Interviewer: The target is the cold shock-like protein CspA from Alphaproteobacteria: MTTGTVKWFNRVKGYGFLKPDGSDDDVFVHISAVEKAGLRSLLDGQKVSFETIKGEDGRVSAEDLKVEDDASKVEDDASSETPAKDEKAPESKDEEVKEDSEEESKE

The starting binder is a nanobody, numbered sequentially along its chain: QVQLVESGGGSVQAGGSLRLSCAASGNTFGLADVGWFRQGPGKEREGVASIDRYVGDRYYTDSVKGRFTISQDNAKNTIYLQMNSLKPEDTAMYFCAGAREPQDYIIRPEDYKYWGRGTQVTVSS

Predicted starting complex, target first:
């Protein structure tokens, strides 16, 4: 089992990529794996767990996908209907501590 | 880090054919779409053709439909543009470009992040 975050997912094209925790190697995810998880789509930055499978062309794909059980799954923990404030992920692009800075993007 | 290198350009007479190649290297697994663009003298860069590397959808601008074919060879990590029935209006610098997200039938330069240096195609009458 691998944990990671959604890089992006395109429902019209039916695929996207996940970023495994601690790895730079993207993992391909097909919409069929998303539907098997009971989801209609994935959102950028969503926390997920999955198994990886290496395809015949060397592509690493996800299956057995699950969204991690936390407030990000509900919508925006901030009472959902209310947009918070400067959520614009300010300078998270900054230096390293980035792995942890992601965790505080709750501003 | 993705590097794209075009080759196969040159001069031909109207009615002739050329095949352009785009060799991709570096971290190419995340390239969802590869497109060919061209820029003629005094003109803006325009999309010519694109291919989605994972689902295989191909798109062409109207002026090249039926004459140009985009294809890929995953084993060589190379994208091709076969250009047949060339016209003087096809004269341009041709660029290979890559995008990290899939594109649809609209082939716009601003949607592509990685670019090659281009290869010149000149079609004389």
């Amino acid at each position: 089992m691998t944990t990671g975050t959604v890089k992006w997912f395109n429902r019209v094209k039916g695929y996207g990529f996940l970023k495994p925790d601690g790895s730079d190697d993207d993992v391909f995810v097909h919409i069929s794996a998303v539907e098997k998880a009971g989801l209609r789509s994935l959102l950028d930055g969503q926390k997920v767990s999955f198994e990886t499978i290496k395809g015949e062309d060397g592509r690493v794909s996800a299956e057995d996908l699950k969204v991690e059980d936390d407030a990000s799954k509900v919508e925006d923990d901030a009472s959902s209907e209310t947009p918070a404030k400067d959520e614009k992920a300010p300078e998270s692009k900054d230096e390293e501590v980035k792995e942890d800075s992601e965790e505080e993007s709750k501003e | 880090q993705v590097q794209l290198v075009e080759s196969g350009g040159g001069s031909v007479q109207a009615g002739g054919s050329l095949r352009l190649s785009c060799a991709a290297s570096g971290n190419t697994f995340g390239l969802a779409d590869v497109g060919w663009f061209r820029q003629g003298p005094g003109k803006e860069r325009e999309g010519v053709a694109s291919i989605d590397r994972y689902v295989g959808d191909r798109y062409y601008t109207d002026s090249v439909k039926g004459r140009f074919t985009i294809s890929q060879d995953n084993a060589k990590n190379t994208i091709y543009l076969q250009m047949n029935s060339l016209k003087p209006e096809d004269t341009a610098m041709y660029f290979c470009a890559g995008a990290r997200e899939p594109q649809d039938y609209i082939i716009r330069p601003e949607d592509y992040k990685y670019w090659g240096r281009g290869t010149q195609v000149t079609v004389s009458s």

Where do they meet?

Designer: Mainly on the target's strands, around aromatic W8, Y15, F17 and F28, with charged K7, K13, D26 and R59 nearby. All three binder loops, CDR1, CDR2 and CDR3, take part. None of these binders has been made or tested; structures and outcomes alike are computed.

Interviewer: The first trial is F29S+A32G, in CDR1. F29 rests against target F17, D26 and R59, and A32 against target W8 and Y15. Keep it or drop it?

Designer: Drop it; predicted binding suffers. The variant cannot be placed reliably, perhaps because smaller side chains leave the aromatic surface uncovered.

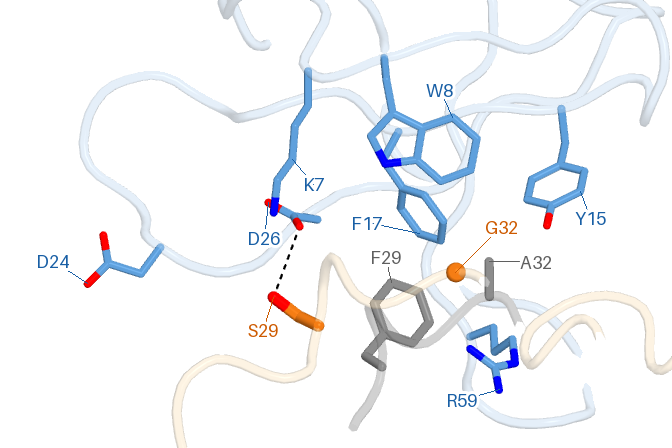
F29S+A32G near target W8, Y15 and F17, with old side chains gray, new ones orange and target residues blue. Throughout, dashed lines are the polar contacts of just the one model drawn; a bond that most other predictions lack is treated as absent in the text.

Interviewer: A32F+V55Q changes that alanine and CDR2's V55, which touches target Y15. Tighter or looser than the baseline, our best design so far?

Designer: Looser, as modelled, with no clear binding position. Phenylalanine may crowd the site, or glutamine may weaken a nonpolar contact.

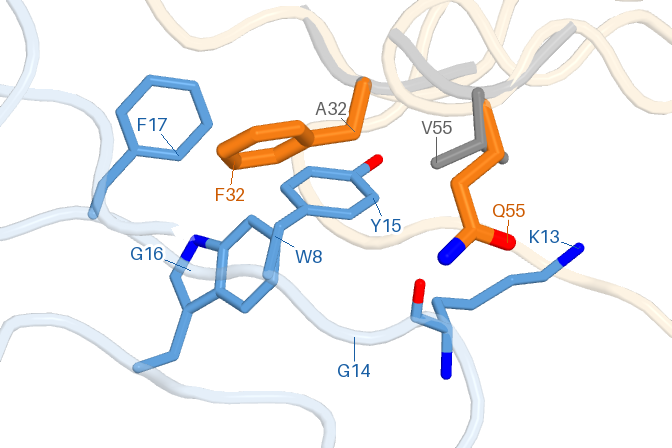
A32F+V55Q laid onto the earlier pose, near target W8 and Y15.

Interviewer: G30 in CDR1 only grazes target D26. Is binding gained or reduced with G30E?

Designer: Reduced, in the prediction. The geometry is uncertain, but glutamate could repel that aspartate or restrict the loop.

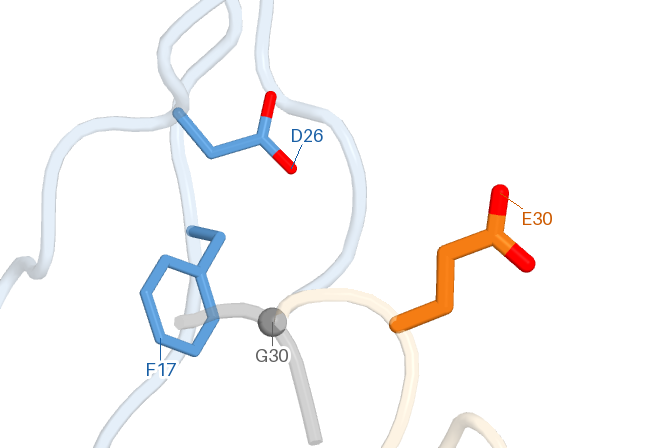
G30E beside target F17 and D26.

Interviewer: In CDR2, D52 hydrogen-bonds to target Y15, while R53 has no lasting contact. Would you keep D52V+R53Q?

Designer: No; computed binding suffers, and placement is unclear. Valine's side chain cannot make that hydrogen bond, though either change could be responsible.

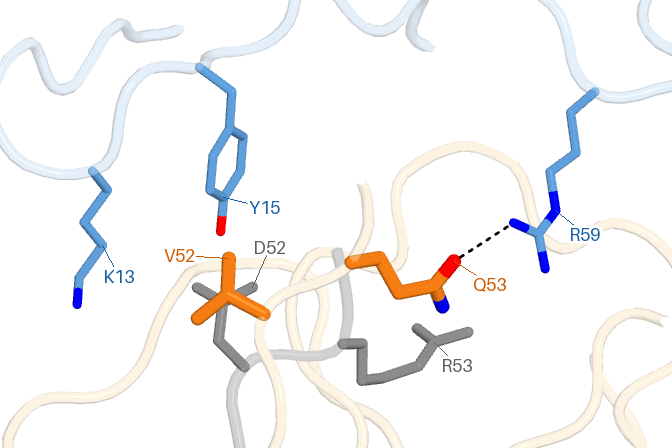
D52V+R53Q near target K13, Y15 and R59.

Interviewer: A32V+K113S alters the alanine against target W8 and Y15, plus a CDR3 lysine with no regular partner. Tighter or looser?

Designer: Predicted looser, without a dependable pose. Position 32 may have little room, but this pair cannot establish that.

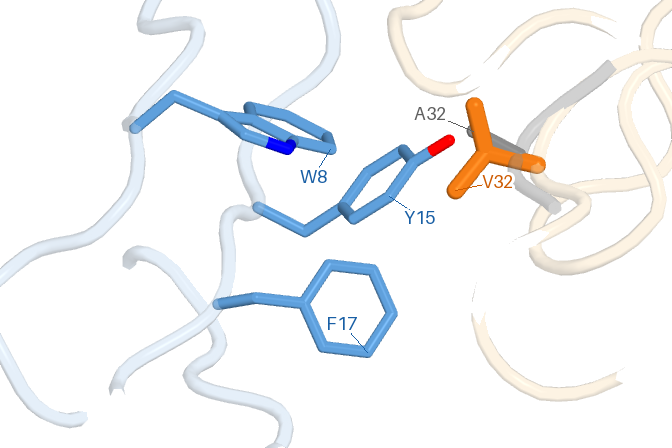
A32V laid onto the earlier pose, near target W8, Y15 and F17.

Interviewer: F29L alone replaces the ring against target F17, D26 and R59. Is binding gained or reduced?

Designer: Modelled binding is reduced, and no convincing arrangement emerges. Leucine is also hydrophobic, so the ring's size or flatness probably matters.

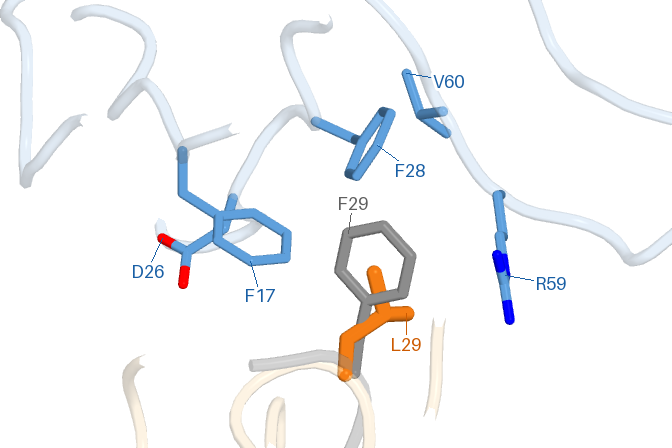
F29L laid onto the earlier pose, near target F17, D26 and R59.

Interviewer: F29L+D52S also replaces the aspartate bonded to target Y15. Keep or drop?

Designer: Drop; expected binding suffers. The contacts are unresolved, and serine apparently does not make up for the missing ring.

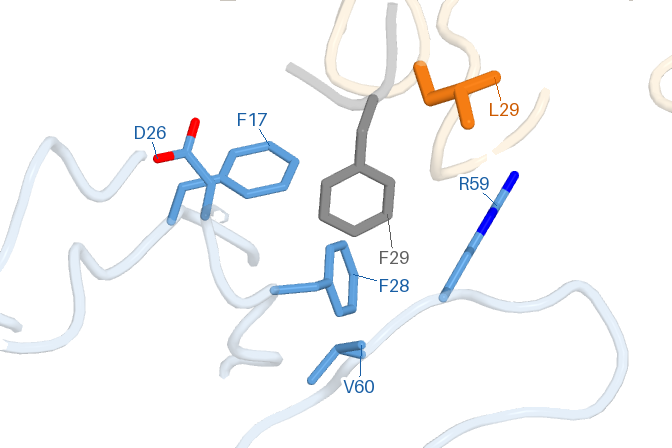
F29L from this pair, laid onto the earlier pose beside target F17 and R59.

Interviewer: E101 in CDR3 lies against target W8. Is E101R tighter or looser?

Designer: Tighter, by prediction, so it becomes the baseline. Arginine keeps that contact and adds a salt bridge to target D44. Its long chain probably lets it cover the ring while reaching the acid.

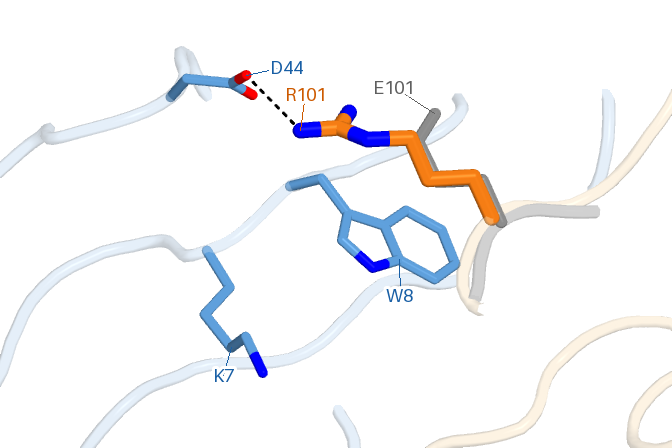
E101R near target K7, W8 and D44.

Interviewer: R101T replaces that arginine at target W8 and D44. Is binding gained or reduced?

Designer: Reduced, as computed. Threonine still touches the tryptophan but loses the salt bridge, suggesting that the charge pairing matters.

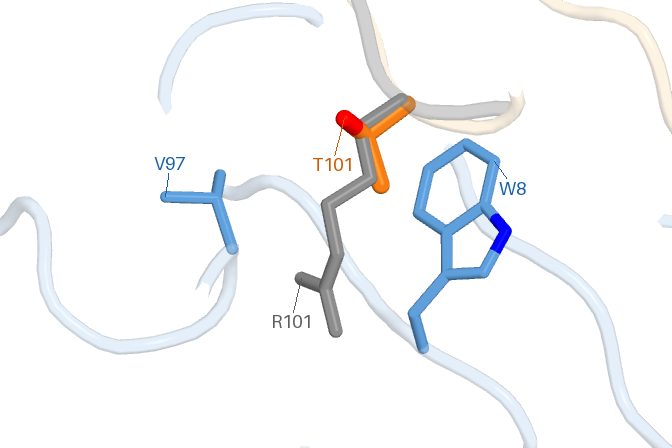
R101T near target W8 and V97, with the old binder laid onto the new pose.

Interviewer: V55 touches target Y15, and CDR3's Q103 just brushes target K13. Would you keep V55T+Q103N?

Designer: Keep it; predicted binding improves, and both changes join the baseline. The pose adjusts, with T55 against target K13 and Y15 and N103 making no persistent contact. Threonine's valine-like shape and added polarity may suit this spot, but neither change is isolated.

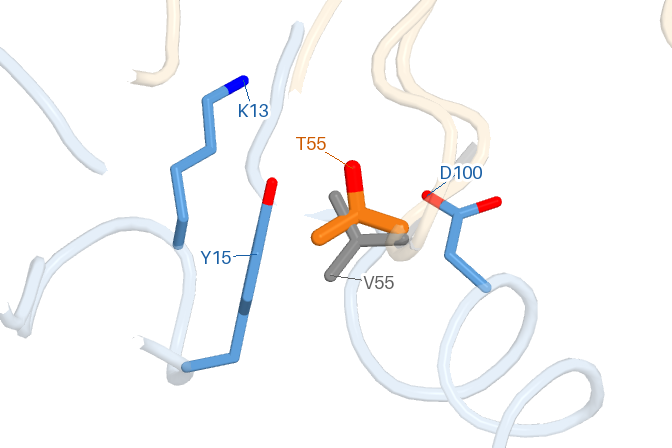
V55T near target K13 and Y15, with the old binder laid onto the new pose.

Interviewer: D33N+R101E changes a CDR1 aspartate with no stable contact and the arginine paired with target D44. Tighter or looser?

Designer: Much looser, in the model. E101 still touches target W8, but the bridge disappears, the binder moves, and its F29 loses the baseline's contacts with target V27 and F28. Charge reversal is a likely contributor.

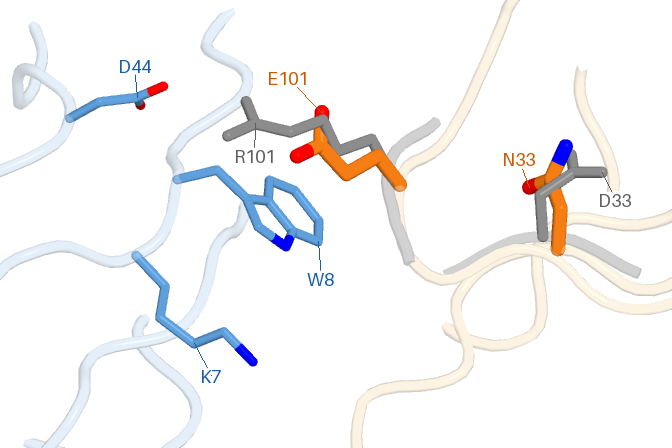
D33N+R101E near target K7, W8 and D44.

Interviewer: CDR2's R58 has no consistent contact. CDR3's R100 sits near positive target K7 and makes a backbone hydrogen bond to target W8. Is binding gained or reduced with R58T+R100E?

Designer: Gained, by prediction; both changes enter the baseline. E100 keeps the backbone bond and forms a salt bridge with target K7, while T58 remains unengaged. Binder P102 leaves target Y15 as the pose moves. Turning repulsion into attraction is a plausible explanation, though R58T may contribute.

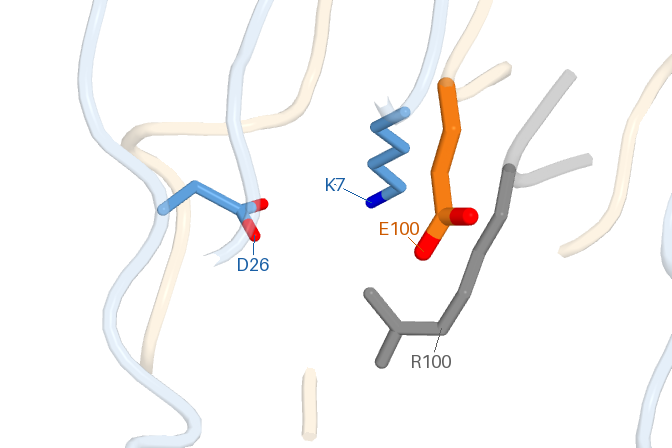
R100E near target K7 and D26.

Interviewer: E100F+D104L replaces that partner of target K7 and a CDR3 aspartate with no lasting contact. Keep or drop?

Designer: Drop; modelled binding suffers. F100 retains only the backbone bond. In a shifted pose, target K13 gains contact with binder L104 and a salt bridge to D52, but loses T55. Those gains apparently cannot offset the losses.

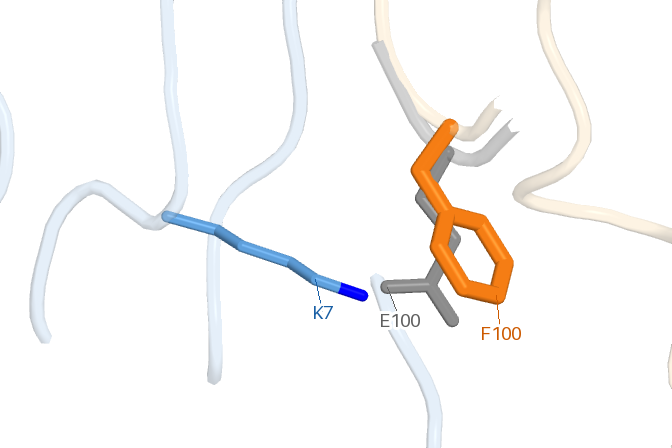
E100F beside target K7.

Interviewer: Binder F29 now touches target F17, D26, V27, F28 and R59, and E100 pairs with target K7. Is F29R+E100L tighter or looser?

Designer: Far looser, as predicted. The binder resettles, with R29 against target D25 and V60 and P102 back on target Y15. L100 keeps the backbone bond without the bridge. Giving up both ring packing and a charge pair probably explains it.

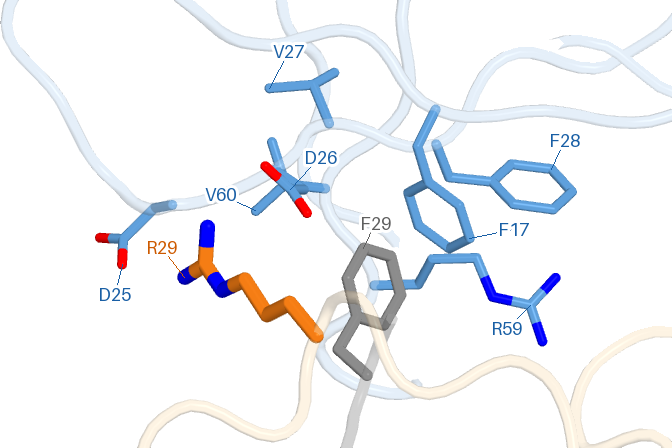
F29R near target F17, D25 and V60.

Interviewer: E100Q+P102L changes the same glutamate and the CDR3 proline against target W8, N10 and K13. Is binding gained or reduced?

Designer: Computed binding is greatly reduced, with no trustworthy placement. Glutamine lacks the charge, and losing proline may loosen the loop.

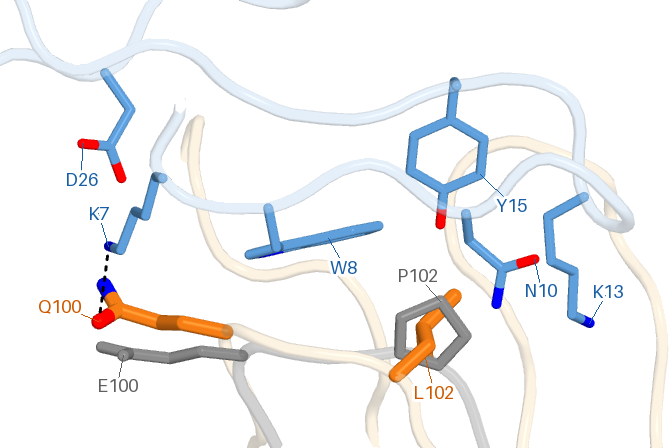
E100Q+P102L near target K7, W8, N10 and K13.

Interviewer: F29L+Y54S replaces the CDR1 ring on target F17 and a CDR2 ring against target Y15, F17, F28 and R59. Would you keep it?

Designer: No; predicted binding suffers badly. The pose is unresolved, but removing both rings plausibly strips away much of the packing.

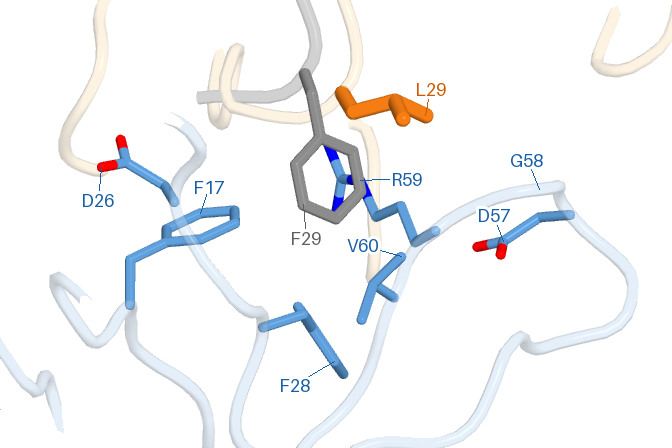
F29L near target F17, F28 and R59.

Interviewer: Y54F+R101P changes that tyrosine and the arginine on target W8, which now bridges to target D44 and E104. Tighter or looser?

Designer: Much looser, as modelled. F54 keeps the tyrosine's partners, and P101 touches target W8 without the bridges. The binder shifts: F29 loses target F28, T55 loses target K13, and E100 loses its backbone bond, although D52 gains a bridge to target K13. I suspect proline's missing charge and constrained backbone, without clearing Y54F.

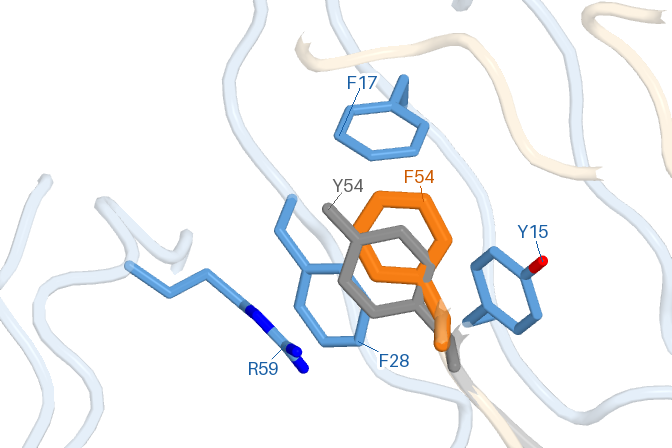
Y54F among target Y15, F17, F28 and R59.

Interviewer: A32V+R101Y alters the alanine on target W8 and Y15, and the same bridging arginine. Is binding gained or reduced?

Designer: Sharply reduced, in the prediction, leaving the contacts uncertain. Tyrosine cannot form salt bridges, and valine may add crowding.

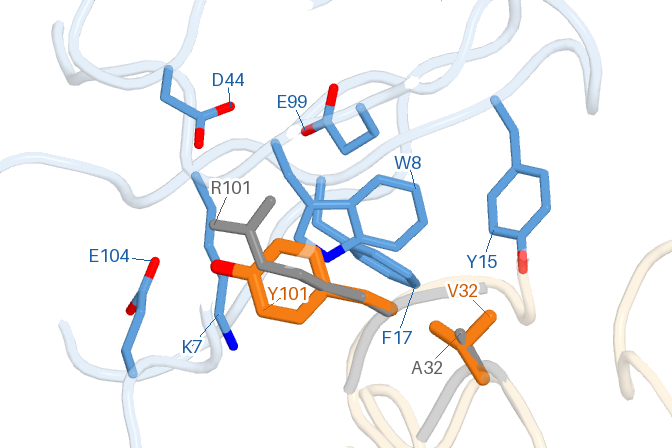
A32V+R101Y laid onto the earlier pose, near target W8, Y15, D44 and E104.

Interviewer: Y54T+R101S replaces the ring against target Y15, F17, F28 and R59, along with that arginine. Keep or drop?

Designer: Drop; expected binding suffers severely. No reliable pose emerges, perhaps because these short polar residues supply neither broad packing nor positive charge.

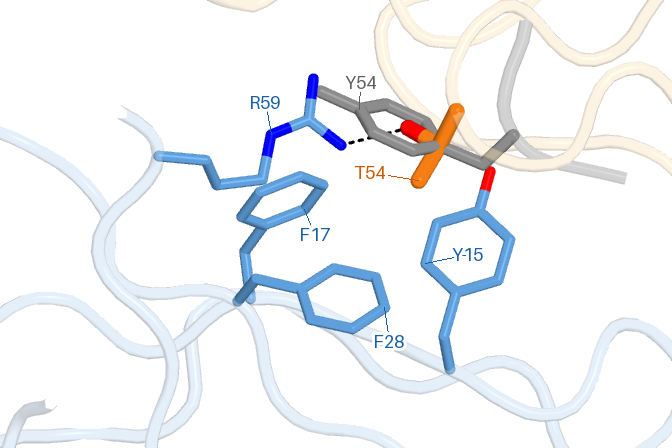
Y54T near target Y15, F17, F28 and R59.

Interviewer: Which design is best overall?

Designer: The one carrying V55T+R58T+R100E+E101R+Q103N: QVQLVESGGGSVQAGGSLRLSCAASGNTFGLADVGWFRQGPGKEREGVASIDRYTGDTYYTDSVKGRFTISQDNAKNTIYLQMNSLKPEDTAMYFCAGAERPNDYIIRPEDYKYWGRGTQVTVSS

It is predicted to bind far better than the start, with moderate confidence in its interface.

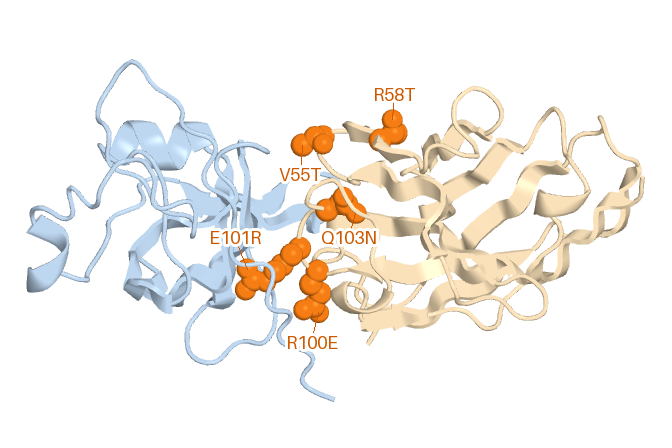
The final complex, with the target pale blue, the binder pale orange and side chains that differ from the start as orange spheres.

Interviewer: What does this target want from a binder?

Designer: The predictions favor aromatic packing bordered by matched charges. That means rings at binder positions 29 and 54 against target F17, F28 and R59, an acid at 100 facing target K7, and arginine at 101 reaching target D44 and E104.

The favored design also keeps small A32 and rigid P102 against target W8, and D52 hydrogen-bonded to target Y15. Around target K13, binder T55 packs, D57 forms a salt bridge and Y59 makes a hydrogen bond.

Single changes support F29 and R101 most directly; the other preferences rest on paired changes or contacts alone. The predictions argue against removing the rings, putting glutamate at 30, resizing 32, or giving up the complementary charges at 100 and 101.